Binder replacements against a Staphylococcus SarA/SarZ/Rot-like protein

The target is a Staphylococcus transcriptional regulator with a SarA/SarZ/Rot-like helix-turn-helix domain.

Target sequence: MTDENKAQLLKIYKKYNRVMSYIENKYKLTMNDIAILEIIQQNCRQQNMLMQPFLKIATTELDLSRTKVLASIRRLINQDRVSKLRSTKDERKVFLSMTEENNTKYQTLLDEIEAQVD

The binder is a helical minibinder of 94 residues.

Starting sequence: GPEEDRERIEDGLGDVFEFLILNLEERPEERAIDAVAQNLDEGFGGKVEEARVRALARELIAAFRAFDAAQDGDKEAFEEELRQAMVDSFDAAN

Predicted complex (target, then binder):
């Protein structure tokens, strides 16, 4: 590995740790929460999605267990970063949704993270 | 067949775990038991007696509350214990 490639890897490592520390300290979120929030933004803006179909997407794309994704979704709902809607067809089930207000909060979060790595 | 039973049970497990993580806090106890029992019954394909399904639902809700209150609870281990409880209950009845 070249000295230039080593320097780039160290730079990436330092940025990752800075972002991780920032979101954990200020927001009590993990890097997995940010990744899951992005997948929600990509899939749940135009229409709501039932939880089980969403879990199949997120576990596959992120190589995370169903347990880790559900724990993240619970945390994101509790912080008002995404929304759940009870199904009228089957009251035991919920849809996952990203409202305009949720998305605005997400874009603000991304801007604040970007400021940390500059 | 047995493969279909296991796939259906796994789907039911997913529904039960989703309910416990996301929806348990918002429900009166009896409604939570009803919801978990319905998910279990669907996972069992109706092949486990209703009284046994409802008893299991009460047990799983109590176990989840104790687990969720623990500060260092291992959610992965809890899901595996849940899976085993469902499989054991199904096998005992069939």
């Amino acid at each position: 590995m070249t000295d230039e490639n080593k320097a780039q890897l160290l730079k990436i490592y330092k940025k990752y740790n800075r972002v991780m520390s920032y979101i954990e300290n200020k927001y009590k979120l993990t890097m997995n929460d940010i990744a899951i929030l992005e997948i929600i933004q990509q899939n749940c803006r135009q229409q709501n999605m039932l939880m089980q179909p969403f879990l199949k997407i997120a576990t596959t794309e992120l190589d995370l267990s169903r347990t880790k994704v559900l724990a993240s979704i619970r945390r994101l709902i509790n912080q008002d970063r995404v929304s759940k809607l009870r199904s009228t067809k089957d009251e035991r089930k919920v849809f996952l949704s990203m409202t305009e207000e949720n998305n605005t909060k997400y874009q603000t979060l991304l801007d604040e993270i970007e400021a940390q790595v500059d | 067949g047995p493969e279909e039973d296991r796939e259906r049970i796994e789907d039911g497990l997913g529904d039960v775990f989703e309910f416990l993580i996301l929806n348990l806090e918002e429900r009166p106890e009896e409604r939570a038991i009803d919801a978990v029992a319905q998910n279990l019954d669907e996972g069992f394909g109706g092949k486990v007696e209703e009284a046994r399904v409802r008893a299991l639902a009460r047990e799983l809700i109590a176990a989840f509350r104790a687990f969720d209150a623990a500060q260092d609870g291992d959610k992965e281990a809890f899901e595996e214990e849940l899976r085993q409880a469902m499989v054991d209950s199904f096998d005992a009845a069939n």

The site on the target includes a helical surface formed by Met51, Gln52 and residues from Arg66 to Ile77, with Ser65 in an adjoining loop. It continues over strands and a loop carrying Lys84, Arg86 and Glu91 through Val94.

All structures and binding effects here are computed rather than measured, and may be mistaken. Each candidate makes one replacement in the binder and is compared with the reference, the best design so far, which at first is the starting sequence.

1. R83M changes binder Arg83, which sits in helix 4 near the similarly charged target Arg66. What is the binding verdict? Result: Indifferent, with no real change predicted. Met83 makes no lasting contact with the target, and the salt bridge from helix 1 to target Arg66 passes from binder Glu10 to Glu18. Any repulsion from the old arginine seems to cost little.

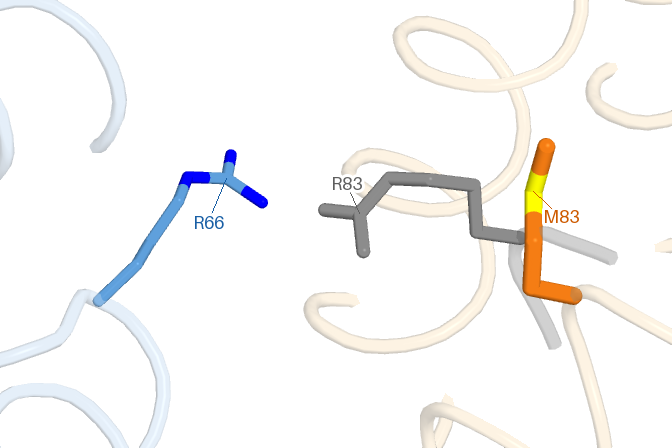
R83M is shown with target Arg66, the old side chain in gray, the new one in orange and the target in blue. In every panel, a dashed line is a polar contact in that particular model; the text follows the consensus of the predictions, so the two can differ.

2. Binder Glu79, in helix 4, forms a salt bridge with target Arg66 and a hydrogen bond with target Thr67. Does E79Q improve affinity? Result: No, predicted affinity drops. Gln79 keeps the hydrogen bond but cannot form the salt bridge, and binder Glu10 also loses its pairing with that arginine. The negative charge is probably what matters here.

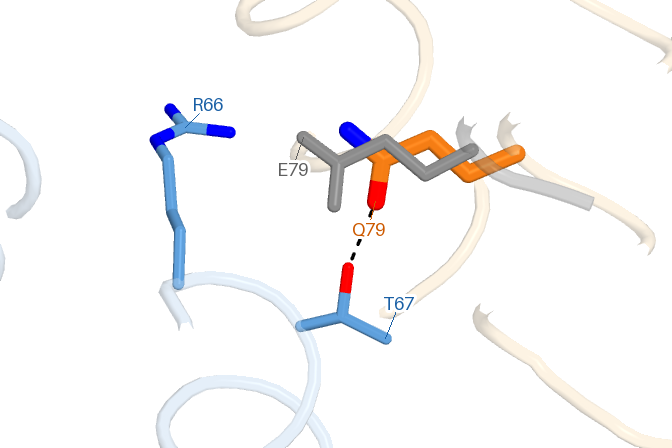
E79Q is shown with target Arg66 and Thr67.

3. I21V shortens binder Ile21, a helix 1 residue resting against target Leu70 and Arg74. Does it leave affinity intact? Result: Yes, modelled affinity is intact. Val21 touches the same residues, so a slightly smaller branched, nonpolar side chain appears sufficient. With no gain, the reference keeps isoleucine.

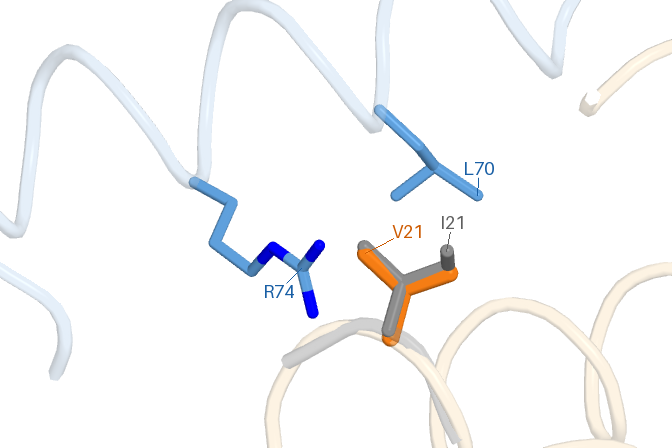
I21V is shown with target Leu70 and Arg74.

4. Binder Asn23, in helix 1, only grazes target Lys84, Arg92 and Val94. Before N23D goes on an order sheet, does it hurt binding? Result: Yes, predicted binding suffers. Asp23 gains a salt bridge with target Arg86, but contacts elsewhere lapse, including binder Gly14 with target Gln52 and binder Phe17 with target Leu70. The new pairing may pull the binder into a poorer fit.

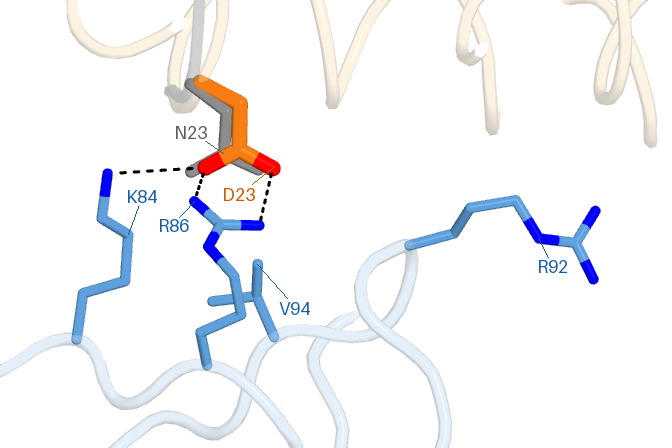
N23D is shown with target Lys84, Arg86, Arg92 and Val94.

5. K75E reverses the charge of binder Lys75, which lies in helix 4 against target Thr67 and Ala71. Would it be a step backward? Result: No, the prediction is more like standing still. Glu75 retains only the alanine contact, while other contacts come and go. The old residue's partners are uncharged, which may explain why either charge serves.

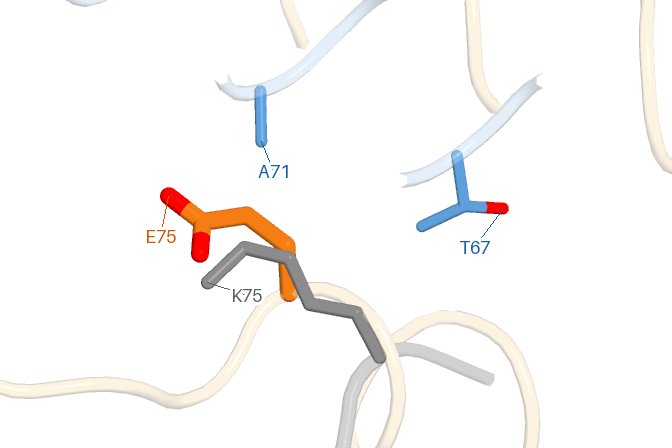
K75E is shown with target Thr67 and Ala71.

6. Binder Glu76, in helix 4, hydrogen-bonds to target Ser65 and leans on target Thr67. Does E76T damage the interface? Result: No, binding is expected to hold. Thr76 hardly reaches either residue, suggesting that the glutamate's contacts bring little net benefit.

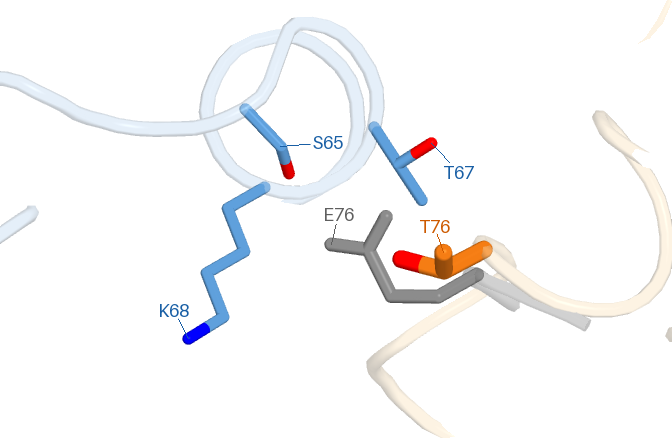
E76T is shown with target Ser65, Thr67 and Lys68.

7. L13D puts an acid in place of binder Leu13, a helix 1 residue that just brushes target Arg66. What is the binding verdict? Result: Unfavorable, with far weaker binding predicted. No reliable bound arrangement emerges, so contacts cannot explain the loss. The leucine may support the binder's own fold, a role that suits charged aspartate poorly.

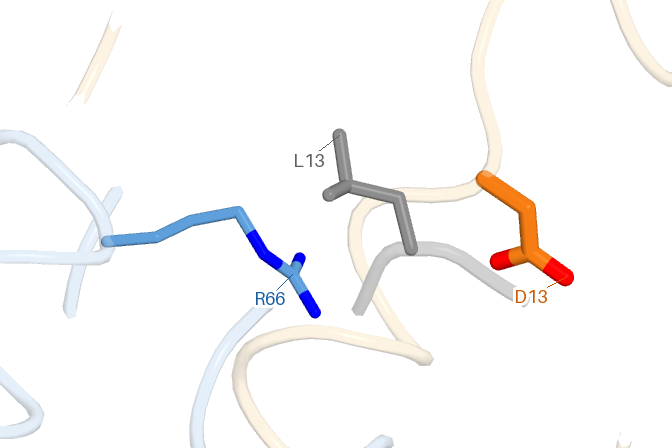
L13D is shown with target Arg66.

8. I21G removes the helix 1 side chain that binder Ile21 sets against target Leu70 and Arg74. Does it improve affinity? Result: No, computed affinity drops. Gly21 keeps only a faint contact with the arginine, and binder Phe17 comes away from target Thr67 and Leu70. Since valine is tolerated, the position seems to need some nonpolar bulk, and glycine may also loosen the helix.

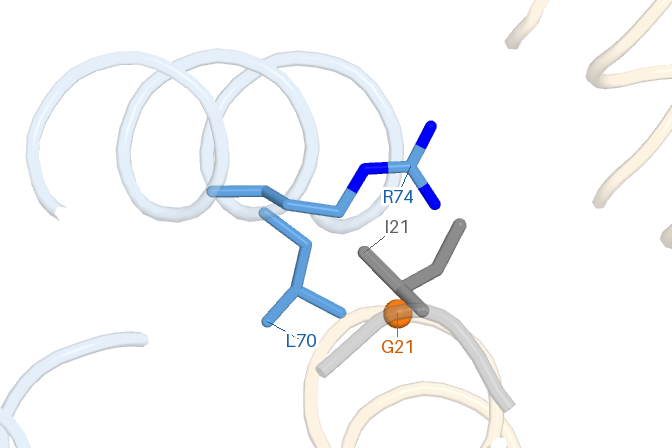
I21G is shown with target Leu70 and Arg74.

9. Binder Gln38, in helix 2, lies against target Arg92 and hydrogen-bonds to it. Does Q38F leave affinity intact? Result: No, predicted affinity drops sharply. The binder cannot be placed with confidence, so its new contacts are unknown. Plausibly the ring is too bulky here, and it cannot supply the amide's hydrogen bond.

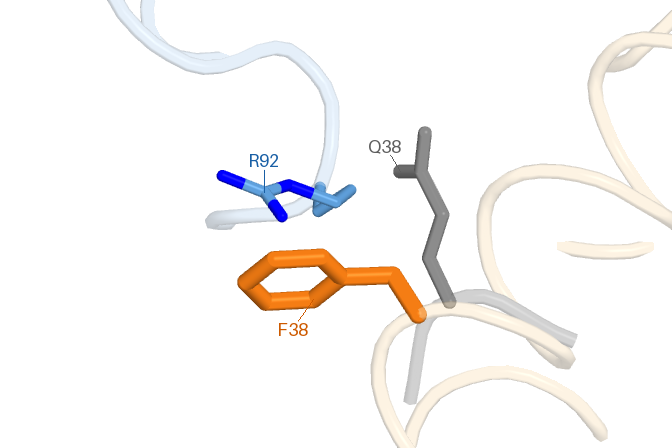
Q38F is shown with target Arg92.

10. E76D shortens binder Glu76, the helix 4 acid that touches target Ser65 and Thr67. Before it is ordered, does it hurt binding? Result: No, it is actually predicted to help. Asp76 keeps the hydrogen bond to target Ser65 and adds a salt bridge with target Lys68. The shorter acid probably positions its charge for a pairing that neither glutamate nor threonine makes. E76D is carried forward in the new reference.

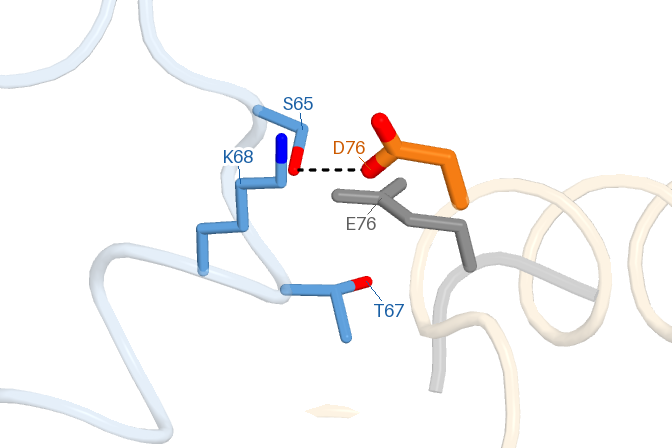
E76D is shown with target Ser65, Thr67 and Lys68.

11. Binder Gly14, in helix 1, makes a backbone hydrogen bond to target Gln52. Would G14D be a step backward? Result: Yes, modelled binding worsens. Asp14 meets target Arg66 in a salt bridge, but binder Glu10 loses its own bridge to that residue, and binder Asp76 loses its bridge to target Lys68. The added side chain appears to disturb more than it contributes.

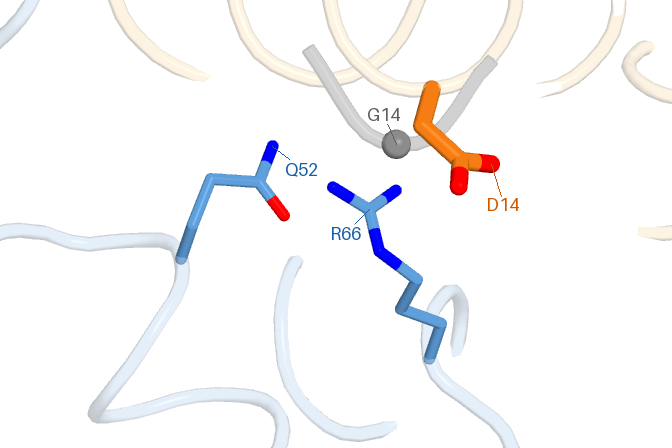
G14D is shown with target Gln52 and Arg66.

12. Binder Arg27, in a loop, sits near the positive target Arg86 and hydrogen-bonds to the backbone of target Glu91. Does R27F damage the interface? Result: No, it is expected to benefit binding. Phe27 rests against both residues. The likely gain comes from removing repulsion between arginines while offering a broad, neutral surface. R27F joins E76D in the reference.

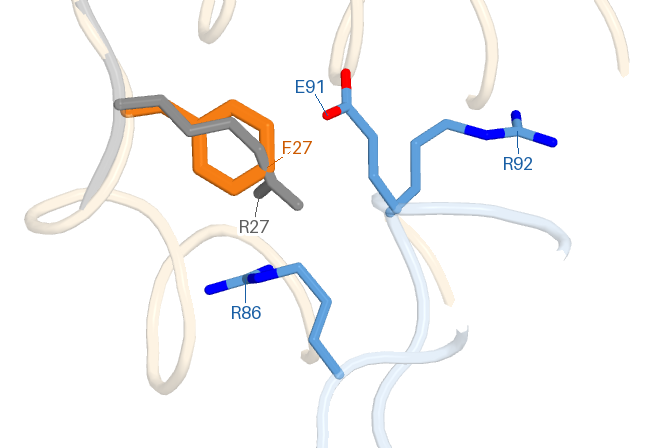
R27F is shown with target Arg86, Glu91 and Arg92.

13. I21K puts a positive charge in helix 1, where binder Ile21 meets target Leu70 and Arg74. What is the binding verdict? Result: Unfavorable, with much weaker binding predicted. Lys21 touches both residues and target Ala71 too, but its charge lies close to that of target Arg74. Repulsion and partial burial of a charge could explain why it fares so much worse than valine.

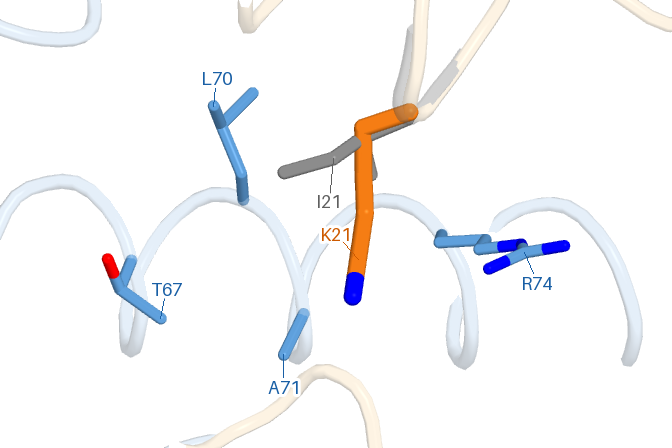
I21K is shown with target Thr67, Leu70, Ala71 and Arg74.

14. G14E places a longer acid at binder Gly14, the helix 1 residue whose backbone bonds to target Gln52. Does it improve affinity? Result: No, predicted affinity falls steeply. Glu14 presses on target Arg66 without forming a salt bridge, and the bond to target Gln52 disappears. Binder Glu10 loses its salt bridge and backbone hydrogen bond to the arginine, which suggests crowding.

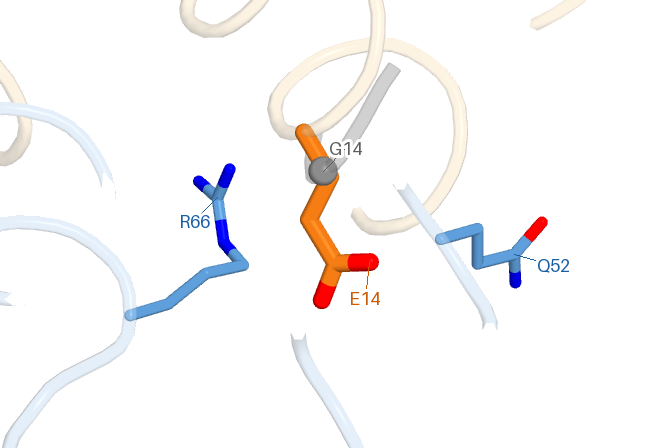
G14E is shown with target Gln52 and Arg66.

15. Binder Glu18, in helix 1, touches target Met51 and hydrogen-bonds to target Gln52 and the backbone of target Val94. Does E18L leave affinity intact? Result: No, computed affinity drops. Leu18 nestles against target Met51, Gln52 and Leu70, but the hydrogen bonds are gone. Extra nonpolar contact apparently does not make up for them.

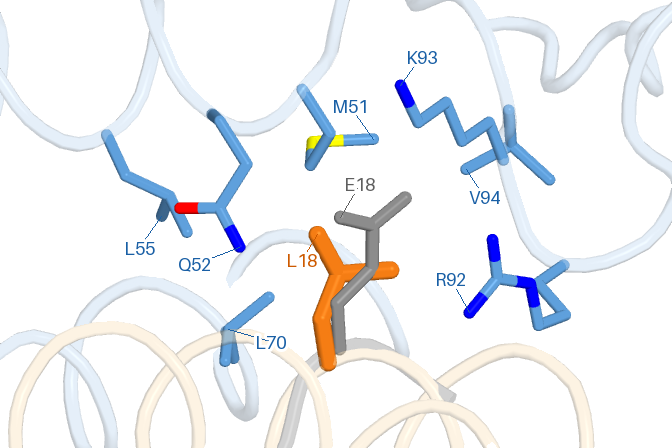
E18L is shown with target residues including Met51, Gln52, Leu70 and Val94.

16. G14Q adds a neutral amide in helix 1, where binder Gly14 has its backbone bond to target Gln52. Before it goes on order, does it hurt binding? Result: Yes, binding suffers in the prediction. Gln14 contacts target Arg66 and makes a backbone hydrogen bond to it, while binder Glu10 again loses its hold there. Acidic and neutral side chains share this effect, so lack of room is the likelier problem.

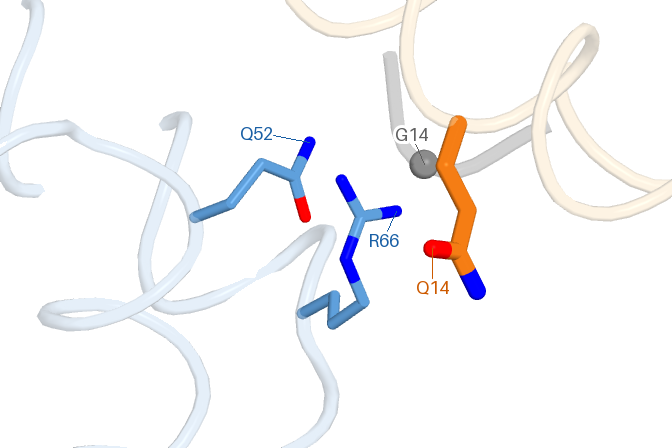
G14Q is shown with target Gln52 and Arg66.

17. In the current reference, binder Phe17 in helix 1 only skims target Thr67 and Leu70. Would F17L be a step backward? Result: No, it is a predicted step forward. Leu17 settles against target Arg66, and binder Glu79 gains close contact with target Thr67. The smaller nonpolar side chain may fit the arginine's carbon stem better than a rigid ring does. F17L is carried forward in the reference.

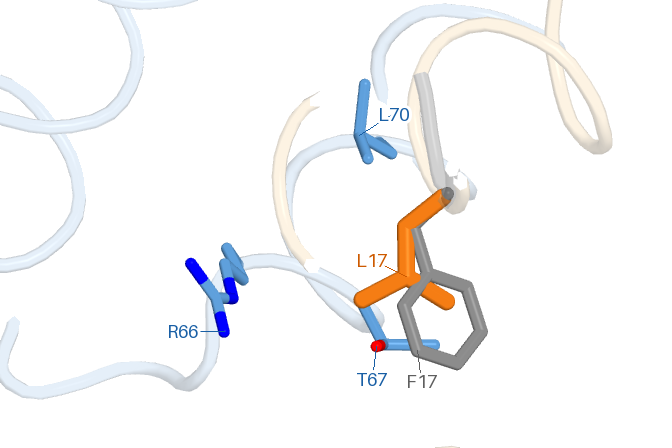
F17L is shown with target Arg66, Thr67 and Leu70.

18. L17R replaces binder Leu17, the helix 1 residue now lying against target Arg66. Does it damage the interface? Result: Yes, binding is expected to suffer badly. Arg17 reaches target Arg66, Thr67 and Leu70, but brings like charges together, and binder Glu10 loses its contacts with target Arg66. Repulsion, which neither leucine nor phenylalanine introduces, probably outweighs the wider contact.

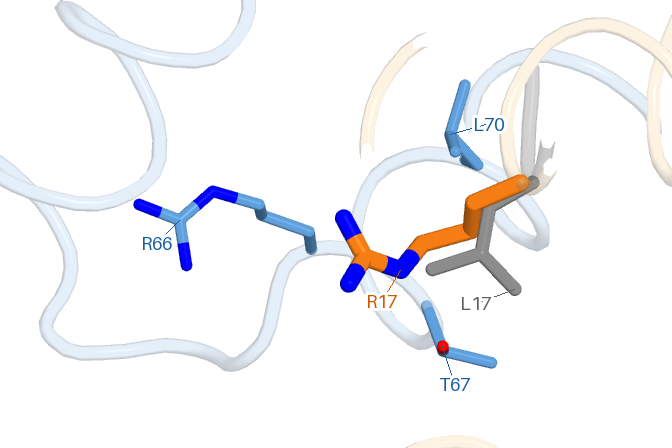
L17R is shown with target Arg66, Thr67 and Leu70.

19. In this reference, binder Asn23 in helix 1 hydrogen-bonds to target Lys84. What is the binding verdict on N23Q? Result: Indifferent, with no real change in modelled binding. Gln23 instead bonds to the backbone of target Glu91 and Arg92 and touches target Val94. The exchange of contacts seems about even, and the reference keeps asparagine.

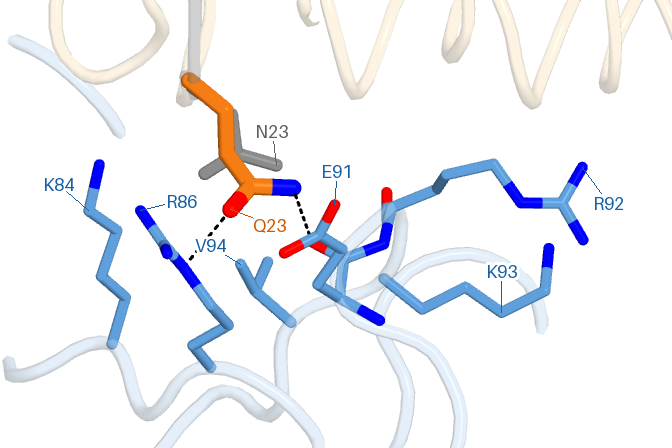
N23Q is shown with target residues including Lys84, Glu91, Arg92 and Val94.

The best design overall is candidate 17, which combines E76D, R27F and F17L. It is predicted to bind far better than the starting design, and its interface is modelled with confidence.

Final sequence: GPEEDRERIEDGLGDVLEFLILNLEEFPEERAIDAVAQNLDEGFGGKVEEARVRALARELIAAFRAFDAAQDGDKDAFEEELRQAMVDSFDAAN

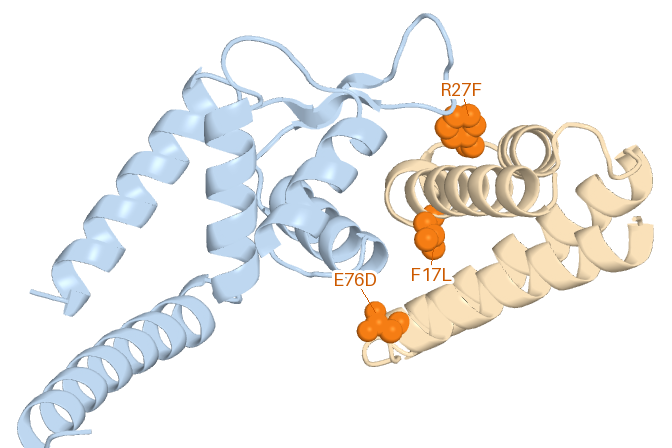
The whole final complex is shown with the target in pale blue, the binder in pale orange and the side chains that differ from the start as orange spheres.

Against this positively charged site, the predictions favor well-placed acids around a nonpolar strip on helix 1. Binder Asp76 pairs with target Lys68, and binder Glu79 and Glu10 pair with target Arg66. Within the strip, they favor leucine at binder positions 13 and 17, beside target Arg66, and isoleucine or valine at 21, against target Leu70 and Arg74. Position 14 does best as glycine, and 18 as a hydrogen-bonding glutamate.

Toward the target's strands and loop, the predictions favor a neutral amide at binder position 23, phenylalanine at 27 against target Arg86 and Glu91, and glutamine at 38 against target Arg92. Binder Leu22 also sits among target Met51, Leu70, Ile73 and Arg74, and binder Glu26, Glu42 and Asp68 form further salt bridges, though no candidate tests these residues. Binder positions 75 and 83 tolerate the replacements tried.

The predictions argue against positive charge at binder positions 17 and 21, a side chain at 14, glycine at 21, and loss of the charge at 79. They also disfavor trading the hydrogen bonds at 18 or 38 for nonpolar bulk. Negative charge appears to help only where it fits, since aspartate at 13, 14 or 23 weakens predicted binding despite the target arginines nearby.